# Shaping a Minibinder for dTTP/UTP Pyrophosphatase

A methionine stands out from a strand of bacterial dTTP/UTP pyrophosphatase, offering a flexible, nonpolar side chain beside exposed backbone. Our 70-residue minibinder meets this site with its second and third helices.

Target sequence: MLILASGSPRRRELLTQIGVAYMVNPSSYHEESPKKKDPQKYVQDQALGKARDVAQKFPGQWVLGADTIVALDGVMMGKPKNGTAAMEMLRELSGKKHSVYTGIALINDKKEYTKVVETKVWFRHLTDKEIKSYIASGEPLDKAGAYGIQGRAAAFVDKINGSYTNVVGLPLSQVCKLFHKAKVHV

Starting binder: DLRQMLRQLSGEARRQFLFNYREFLRFLRRRFGGSSSEESRRERRQYRRKFLQFYRQLFRQYRRRRRRRQ

The two are predicted to dock like this:
């Protein structure tokens, strides 16, 4: 039985979608601000920290940790603290290409497997009216870069290059590759 | 007993338990699809034991935290 060290509803739904038996135990790992760090290094460290925190509580069990960040021109965008911050993030992303990085960590006691997955996402031009309407829905506030591709923001995305599930928050293809490498029965 | 464990949980721990139990029942339904074969029954019992093991460990952690806060 896999333990998911995340409270993200999106990550739970993705594991359910592929028929994995899992339990949720959100991590208590204290997240650092995404400052002056490489996005790949940042999500790798966060995913490891979350998985290690939970793994120490459940010896001999497989734990999956994950962390997702949006980066525009190398500058990381976390979750917006309010609607004003969300507006600013979405204006910055409008009409541009950005990257979504997700770090994953699969841990059982001393055995640790990690991967960082990048997906490029192109937004069409967004009007202020569209952005305000989207923020009013409440969807942006718990999501890196102030958007979630599964919801209304699907209409903002012109194309992606990479894994769709990575943009949602858990790169399922790479997660399954780690399950095989670690010989995890799911 | 799962009902006894549930009665001792409150707030977020209780919500997490109910979510995990619901998803576990969904998993059993998808994996075994109502099959009544002996092989299917054996695997269901194995998964149920793993589910209980997880919650026994979680419950120990929950009780330790409560004692330390006293």
């Amino acid at each position: 039985m896999l333990i998911l060290a995340s409270g993200s509803p999106r990550r739970r739904e993705l594991l359910t979608q592929i028929g994995v038996a899992y339990m949720v135990n959100p991590s208590s790992y204290h997240e650092e601000s995404p400052k002056k760090k490489d996005p790949q290094k940042y999500v790798q460290d966060q995913a490891l920290g979350k998985a290690r925190d939970v793994a120490q509580k459940f010896p001999g069990q497989w734990v999956l940790g994950a962390d997702t960040i949006v980066a525009l021109d190398g500058v990381m965008m976390g979750k917006p603290k309010n609607g004003t911050a969300a507006m600013e993030m979405l204006r910055e992303l409008s009409g541009k290409k950005h990257s979504v990085y997700t770090g994953i960590a699969l841990i059982n006691d001393k055995k640790e497997y990690t991967k960082v997955v990048e997906t490029k996402v192109w937004f069409r031009h967004l009007t202020d009216k569209e952005i305000k309407s989207y923020i009013a829905s409440g969807e942006p506030l718990d999501k890196a870069g102030a958007y979630g591709i599964q919801g209304r923001a699907a209409a903002f995305v012109d194309k992606i290059n990479g894994s769709y599930t990575n943009v949602v928050g858990l790169p399922l293809s790479q997660v399954c590759k780690l399950f095989h490498k670690a010989k995890v029965h799911v | 007993d799962l009902r006894q464990m549930l009665r001792q949980l409150s707030g977020e721990a209780r919500r997490q338990f109910l979510f995990n139990y619901r998803e576990f029942l969904r998993f059993l339904r998808r994996r075994f699809g109502g099959s009544s074969s002996e092989e299917s029954r054996r695997e269901r019992r194995q998964y149920r034991r793993k589910f209980l093991q997880f919650y026994r460990q979680l419950f120990r952690q929950y009780r330790r935290r409560r004692r330390r806060r006293q």

Binder residues N20, F24, F51 and F54 gather around that methionine, the target's M23. Each round mutates the baseline, meaning the best design so far. All structures here are modeled, so every effect on binding is a prediction rather than a measurement.

## Round 1: Position 57

We begin with Q to W at position 57, in helix 3. The glutamine rests against target F58 and hydrogen-bonds to target Q61. The predicted verdict is reduced binding, so the baseline stands.

The variant cannot be placed on the target with confidence. A bulky indole may be a poor substitute for the hydrogen-bonding amide, but this remains conjecture.

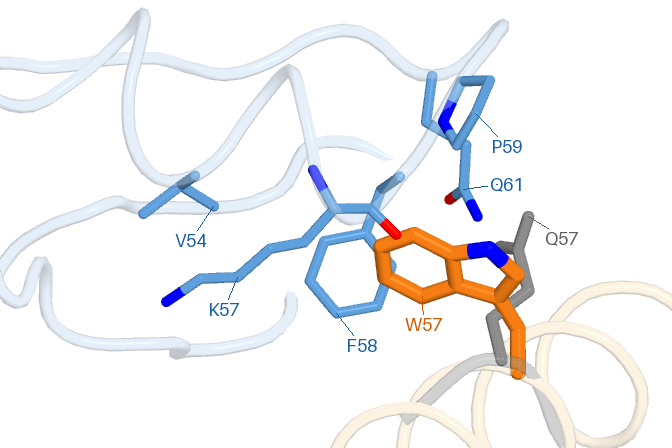
Q to W at position 57, overlaid on the earlier pose, with the old side chain gray, the new one orange and target residues including F58 and Q61 blue. The close-ups each come from a single predicted structure, whose polar contacts are dashed; the discussion ignores those that don't recur across predictions.

## Round 2: Position 58

Next comes L to Y at position 58, where the leucine also touches target F58. Engineered into the baseline, this mutation greatly tightens predicted binding and is carried forward.

The tyrosine keeps that contact, and binder F54 now reaches target N25. A broad aromatic ring plausibly suits the target's phenylalanine better than a branched aliphatic chain does.

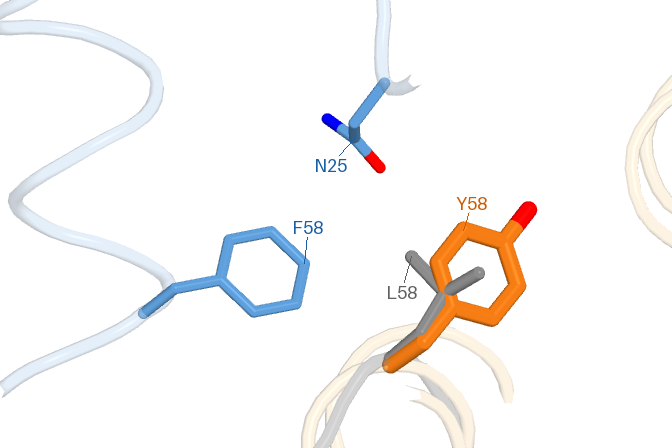
L to Y at position 58, with target N25 and F58.

## Round 3: Positions 19, 31 and 54

This round combines F to D at position 19, R to E at position 31 and F to R at position 54. In helix 2, F19 lies against target R12 and V24, and R31 hydrogen-bonds to the backbone of target V186. In helix 3, F54 contacts target I3, M23, N25 and F58. The likely effect is that modeled binding gets much weaker, and the set is discarded.

The binder adopts a different pose. D19 grazes target R12, E31 has no steady partner, and R54 touches target G19 and bonds to its backbone. Putting a charge into a nonpolar patch probably hurts, although the mutations cannot be judged separately here.

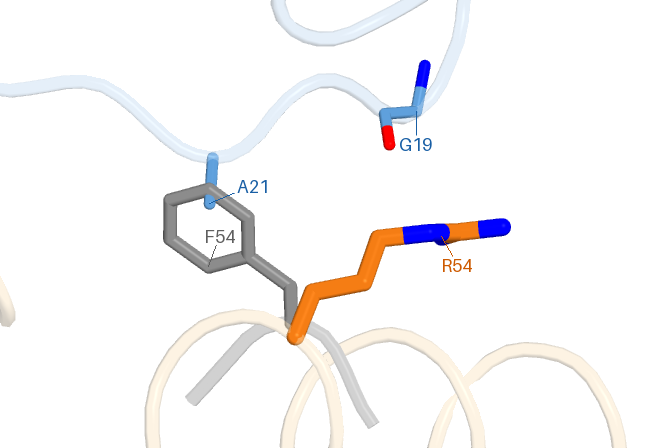
F to R at position 54, with target G19 and A21 and the old binder overlaid on the new pose.

## Round 4: Position 23

Binder E23, in helix 2, hydrogen-bonds to target T16. Where E to Q at position 23 is made, predicted affinity is about the same, and the baseline keeps E23.

Glutamine retains the bond and leans against target T16 and Y22. Threonine can pair with an amide or a carboxylate, so the charge appears dispensable.

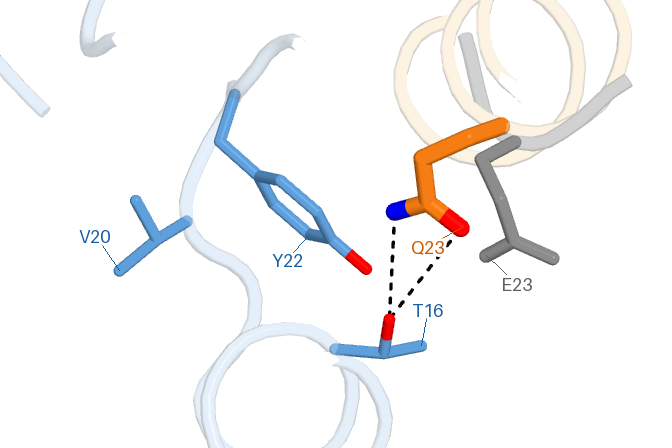
E to Q at position 23, with target T16, V20 and Y22.

## Round 5: Position 19

The mutation F to E at position 19 replaces the ring lying against target R12 and V24. The computed verdict is essentially unchanged binding, and F19 stays.

Glutamate forms a salt bridge with target R12, but the V24 contact disappears, as does binder Q16's hydrogen bond to the target backbone. The new attraction may simply offset these losses.

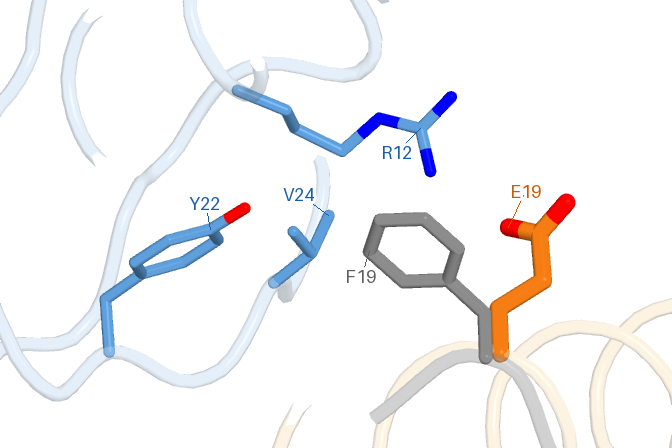
F to E at position 19, with target R12, Y22 and V24.

## Round 6: Position 54

Now consider F to L at position 54, whose ring contacts target I3, M23, N25 and F58. Introduced into the baseline, the mutation greatly loosens predicted binding and is dropped.

Leucine still touches target M23 but otherwise meets target M1 and Q61, while binder F51 trades target M23 for M1. Hydrophobicity alone seems insufficient, since spanning this patch probably takes the shape of a phenyl ring.

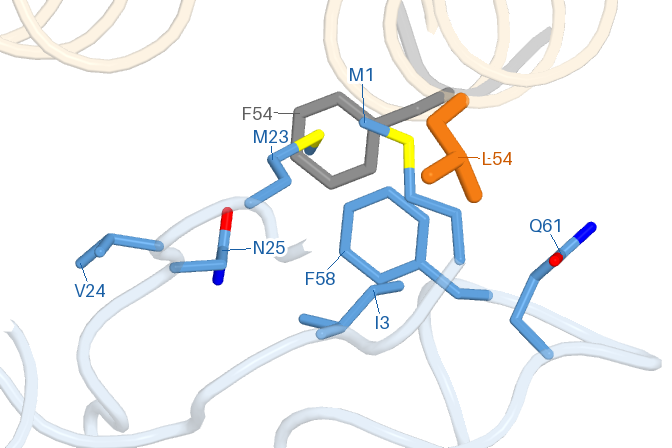
F to L at position 54, with target residues including M1, I3, M23, F58 and Q61.

## Round 7: Position 68

Binder R68, near the end of helix 3, makes no lasting target contact. The expected effect of R to A at position 68 is that binding gets neither stronger nor weaker. The baseline is unchanged.

Alanine finds no partner either, which probably explains why size and charge matter little here.

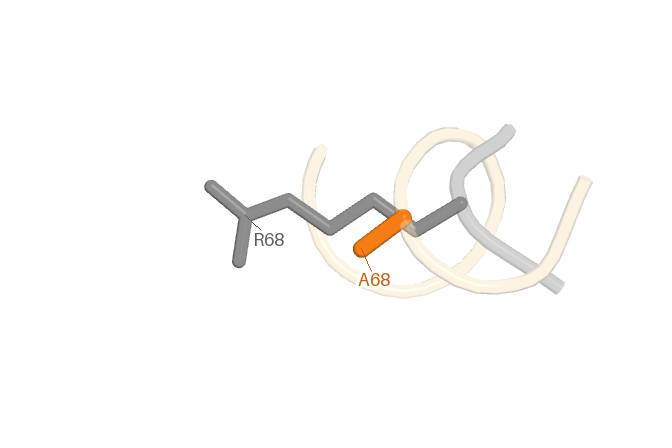
R to A at position 68, with no target residue near enough to draw.

## Round 8: Position 61

Binder Q61, in helix 3, rests against target K57. Where Q to D at position 61 is made, predicted affinity slips, so glutamine stays.

Aspartate still touches the lysine but forms no salt bridge, and binder F54 loses target N25. The contacts offer no clear explanation, though aspartate's low helix propensity may contribute.

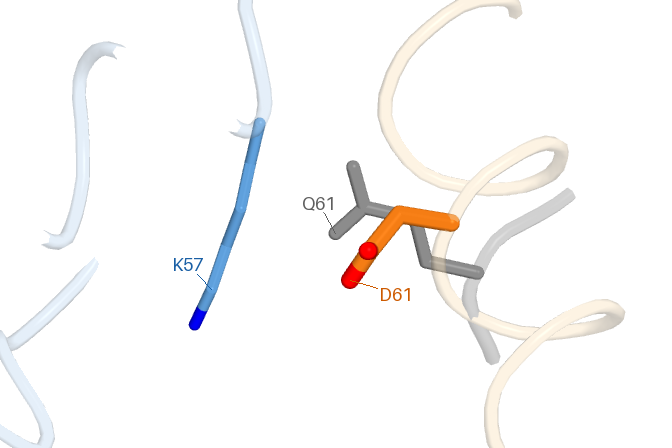
Q to D at position 61, with target K57.

## Round 9: Position 31

The mutation R to V at position 31 replaces the arginine that hydrogen-bonds to the backbone of target V186. The predicted verdict is sharply reduced binding, and R31 is retained.

No reliable pose emerges, so any reason is tentative. Valine lacks arginine's reach and charge, and its branching may also disfavor the helix.

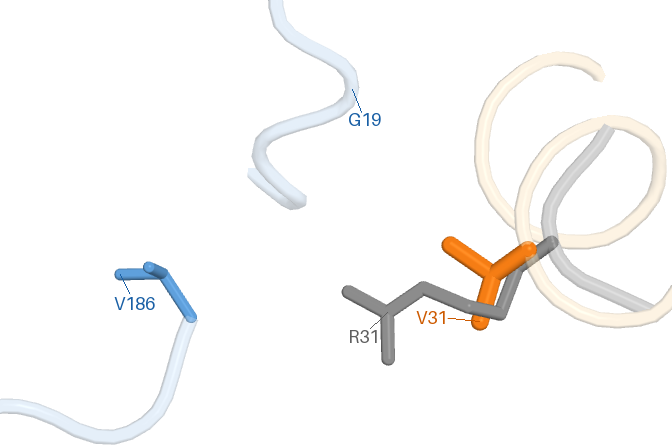
R to V at position 31, overlaid on the earlier pose, with target G19 and V186.

## Round 10: Positions 20, 53 and 54

Here N to M at position 20 accompanies Q to S at position 53 and F to W at position 54. N20, in helix 2, touches target M23 and V24 and bonds to the latter's backbone. Q53 brushes target Q61, and F54 covers the patch around target M23. Built into the baseline, these mutations greatly loosen modeled binding, and none is kept.

The pose shifts. M20 only skims the target, S53 has no steady contact, and W54 touches target F58 and bonds to the backbone of target K57. Losing the asparagine's bond or crowding the patch could each contribute, but neither is isolated.

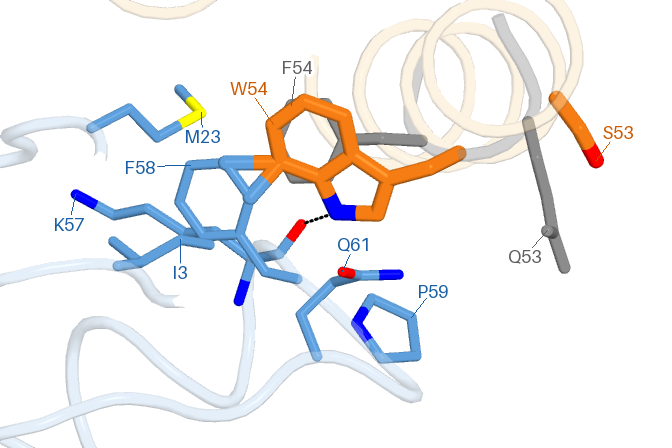
F to W at position 54 and Q to S at position 53, with target residues including M23, K57 and F58 and the old binder overlaid on the new pose.

## Round 11: Position 16

Binder Q16, in helix 2, hydrogen-bonds to the backbone of target V24. The likely effect of Q to E at position 16 is that computed binding gets far weaker. The baseline stands.

Glutamate loses the bond and lies against target P26. Since that bond also vanishes in round 5 without a net penalty, the larger cost may be holding a charge against a nonpolar surface.

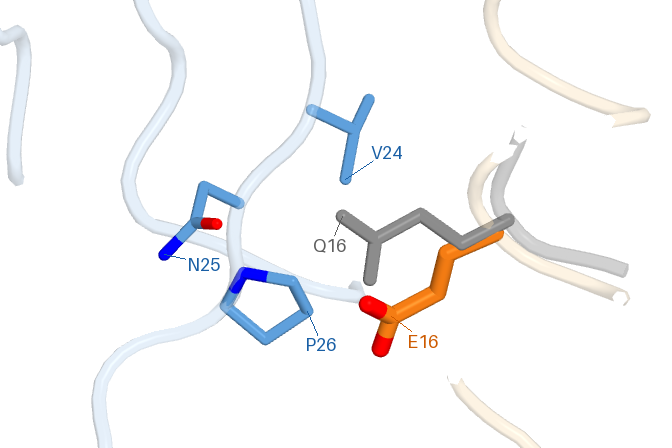
Q to E at position 16, with target V24, N25 and P26.

## Round 12: Position 51

Binder F51, in helix 3, presses against target M23. Where F to L at position 51 is made, predicted affinity climbs, giving a new baseline.

Leucine keeps the contact while its neighbors rearrange. Binder F24 engages target M23 and binder Y47 bonds to the backbone of target V186, although binder F19, F54 and Y55 lose some packing. The smaller side chain may let the helices settle better around the methionine.

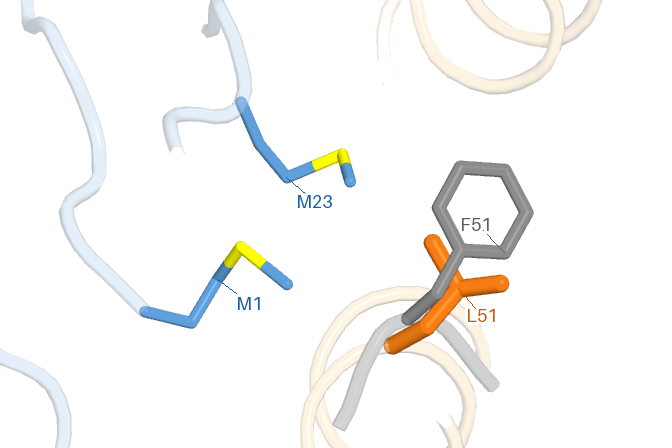
F to L at position 51, with target M1 and M23.

## Round 13: Position 50

The mutation K to Q at position 50 alters a helix 3 residue lying against target M1. The verdict is little change in predicted binding, so K50 remains.

Glutamine preserves the contact and adds a hydrogen bond to that methionine's backbone. Such a bond may gain little if it merely replaces one to water.

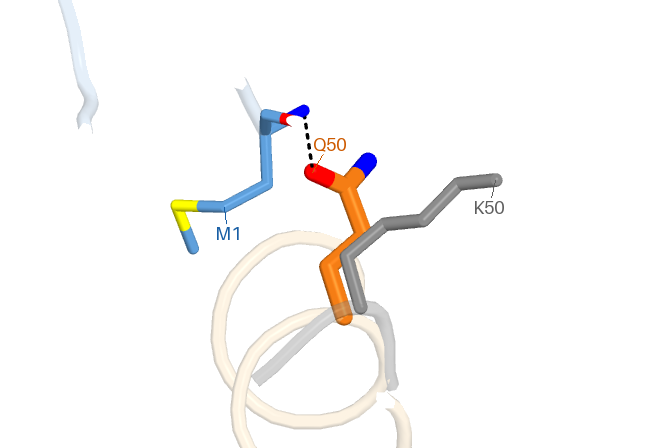
K to Q at position 50, with target M1.

## Round 14: Position 20

Binder N20 touches target M23 and bonds to the backbone of target V24. Engineered into the baseline, N to S at position 20 severely loosens predicted binding and is rejected.

Serine keeps both interactions, so its own contacts do not explain the result. Elsewhere, binder Q16 loses its backbone bond, while binder E23 and F27 engage target T16 and G19, respectively. The shorter side chain perhaps draws helix 2 into a less favorable position.

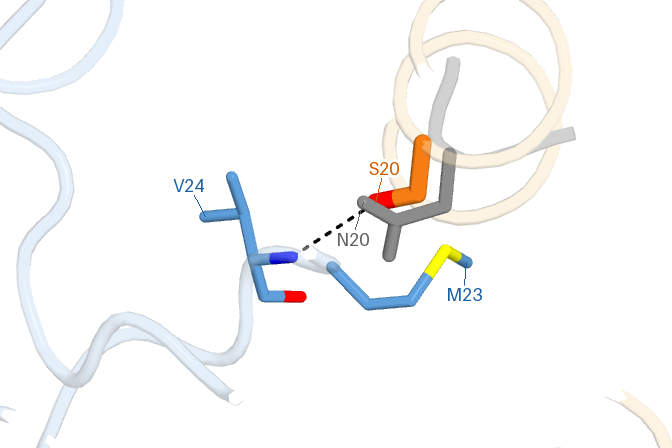
N to S at position 20, with target M23 and V24.

## Round 15: Position 17

Binder F17, in helix 2, has no persistent target contact. The expected effect of F to M at position 17 is that binding stays about level, and the baseline keeps F17.

Methionine only grazes target V24, while binder Q16 exchanges its hydrogen bond there for packing. Position 17 appears peripheral.

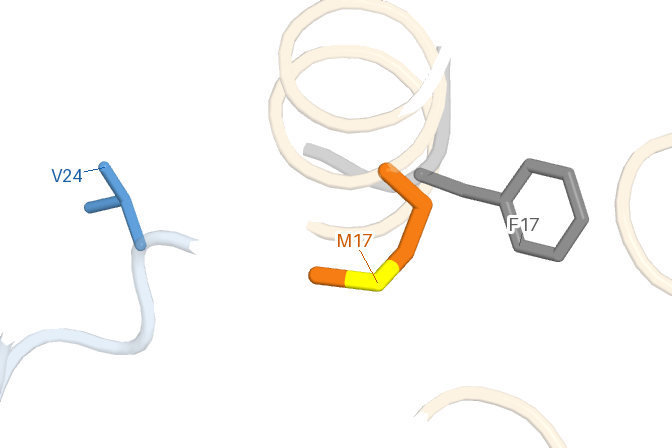
F to M at position 17, with target V24.

## Round 16: Positions 16, 53 and 61

This round joins Q to L at position 16, Q to R at position 53 and Q to E at position 61. In that order, the glutamines bond to the backbone of target V24, touch target Q61 and touch target K57. Where these mutations are made, predicted affinity climbs, and all enter the baseline.

L16 lies against target V24 and P26, R53 keeps its contact and bonds to the backbone of target G60, and E61 stays against target K57. Binder R31 and Y47 lose their bonds to target V186, suggesting that these are not essential. Leucine's nonpolar fit and arginine's reach are plausible benefits, but no single mutation can take the credit.

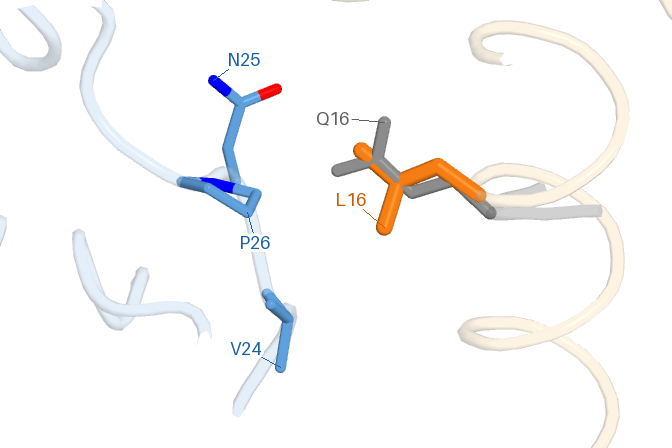
Q to L at position 16, with target V24, N25 and P26.

## What the target wants

The best design comes from round 16. It carries L16, L51, R53, Y58 and E61, and is predicted to bind far better than the starting binder, with a confidently modeled interface.

Final binder: DLRQMLRQLSGEARRLFLFNYREFLRFLRRRFGGSSSEESRRERRQYRRKLLRFYRQYFREYRRRRRRRQ

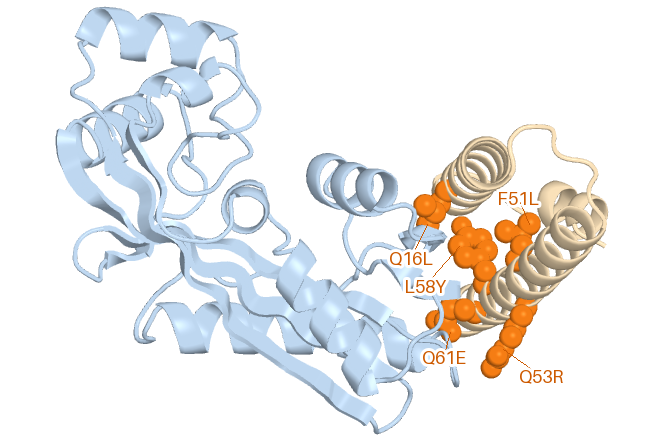
The final complex, with the target pale blue, the binder pale orange and side chains that differ from the start shown as orange spheres.

The predictions favor a closely fitted nonpolar cluster around target M23, with binder F24 joined by leucine at position 51 and phenylalanine at 54. Beside target F58, they favor tyrosine at binder position 58 and a hydrogen-bonding glutamine at 57. On helix 2, they prefer asparagine at 20, bonding to the target strand, and a long, basic arginine at 31. Leucine at 16, arginine at 53 and glutamate at 61 are supported only as a set.

Binder positions 17, 19, 23, 50 and 68 tolerate the single mutations tried. The predictions argue against glutamate at 16, serine at 20, valine at 31, tryptophan at 57, aspartate at 61 and giving up the phenyl ring at 54.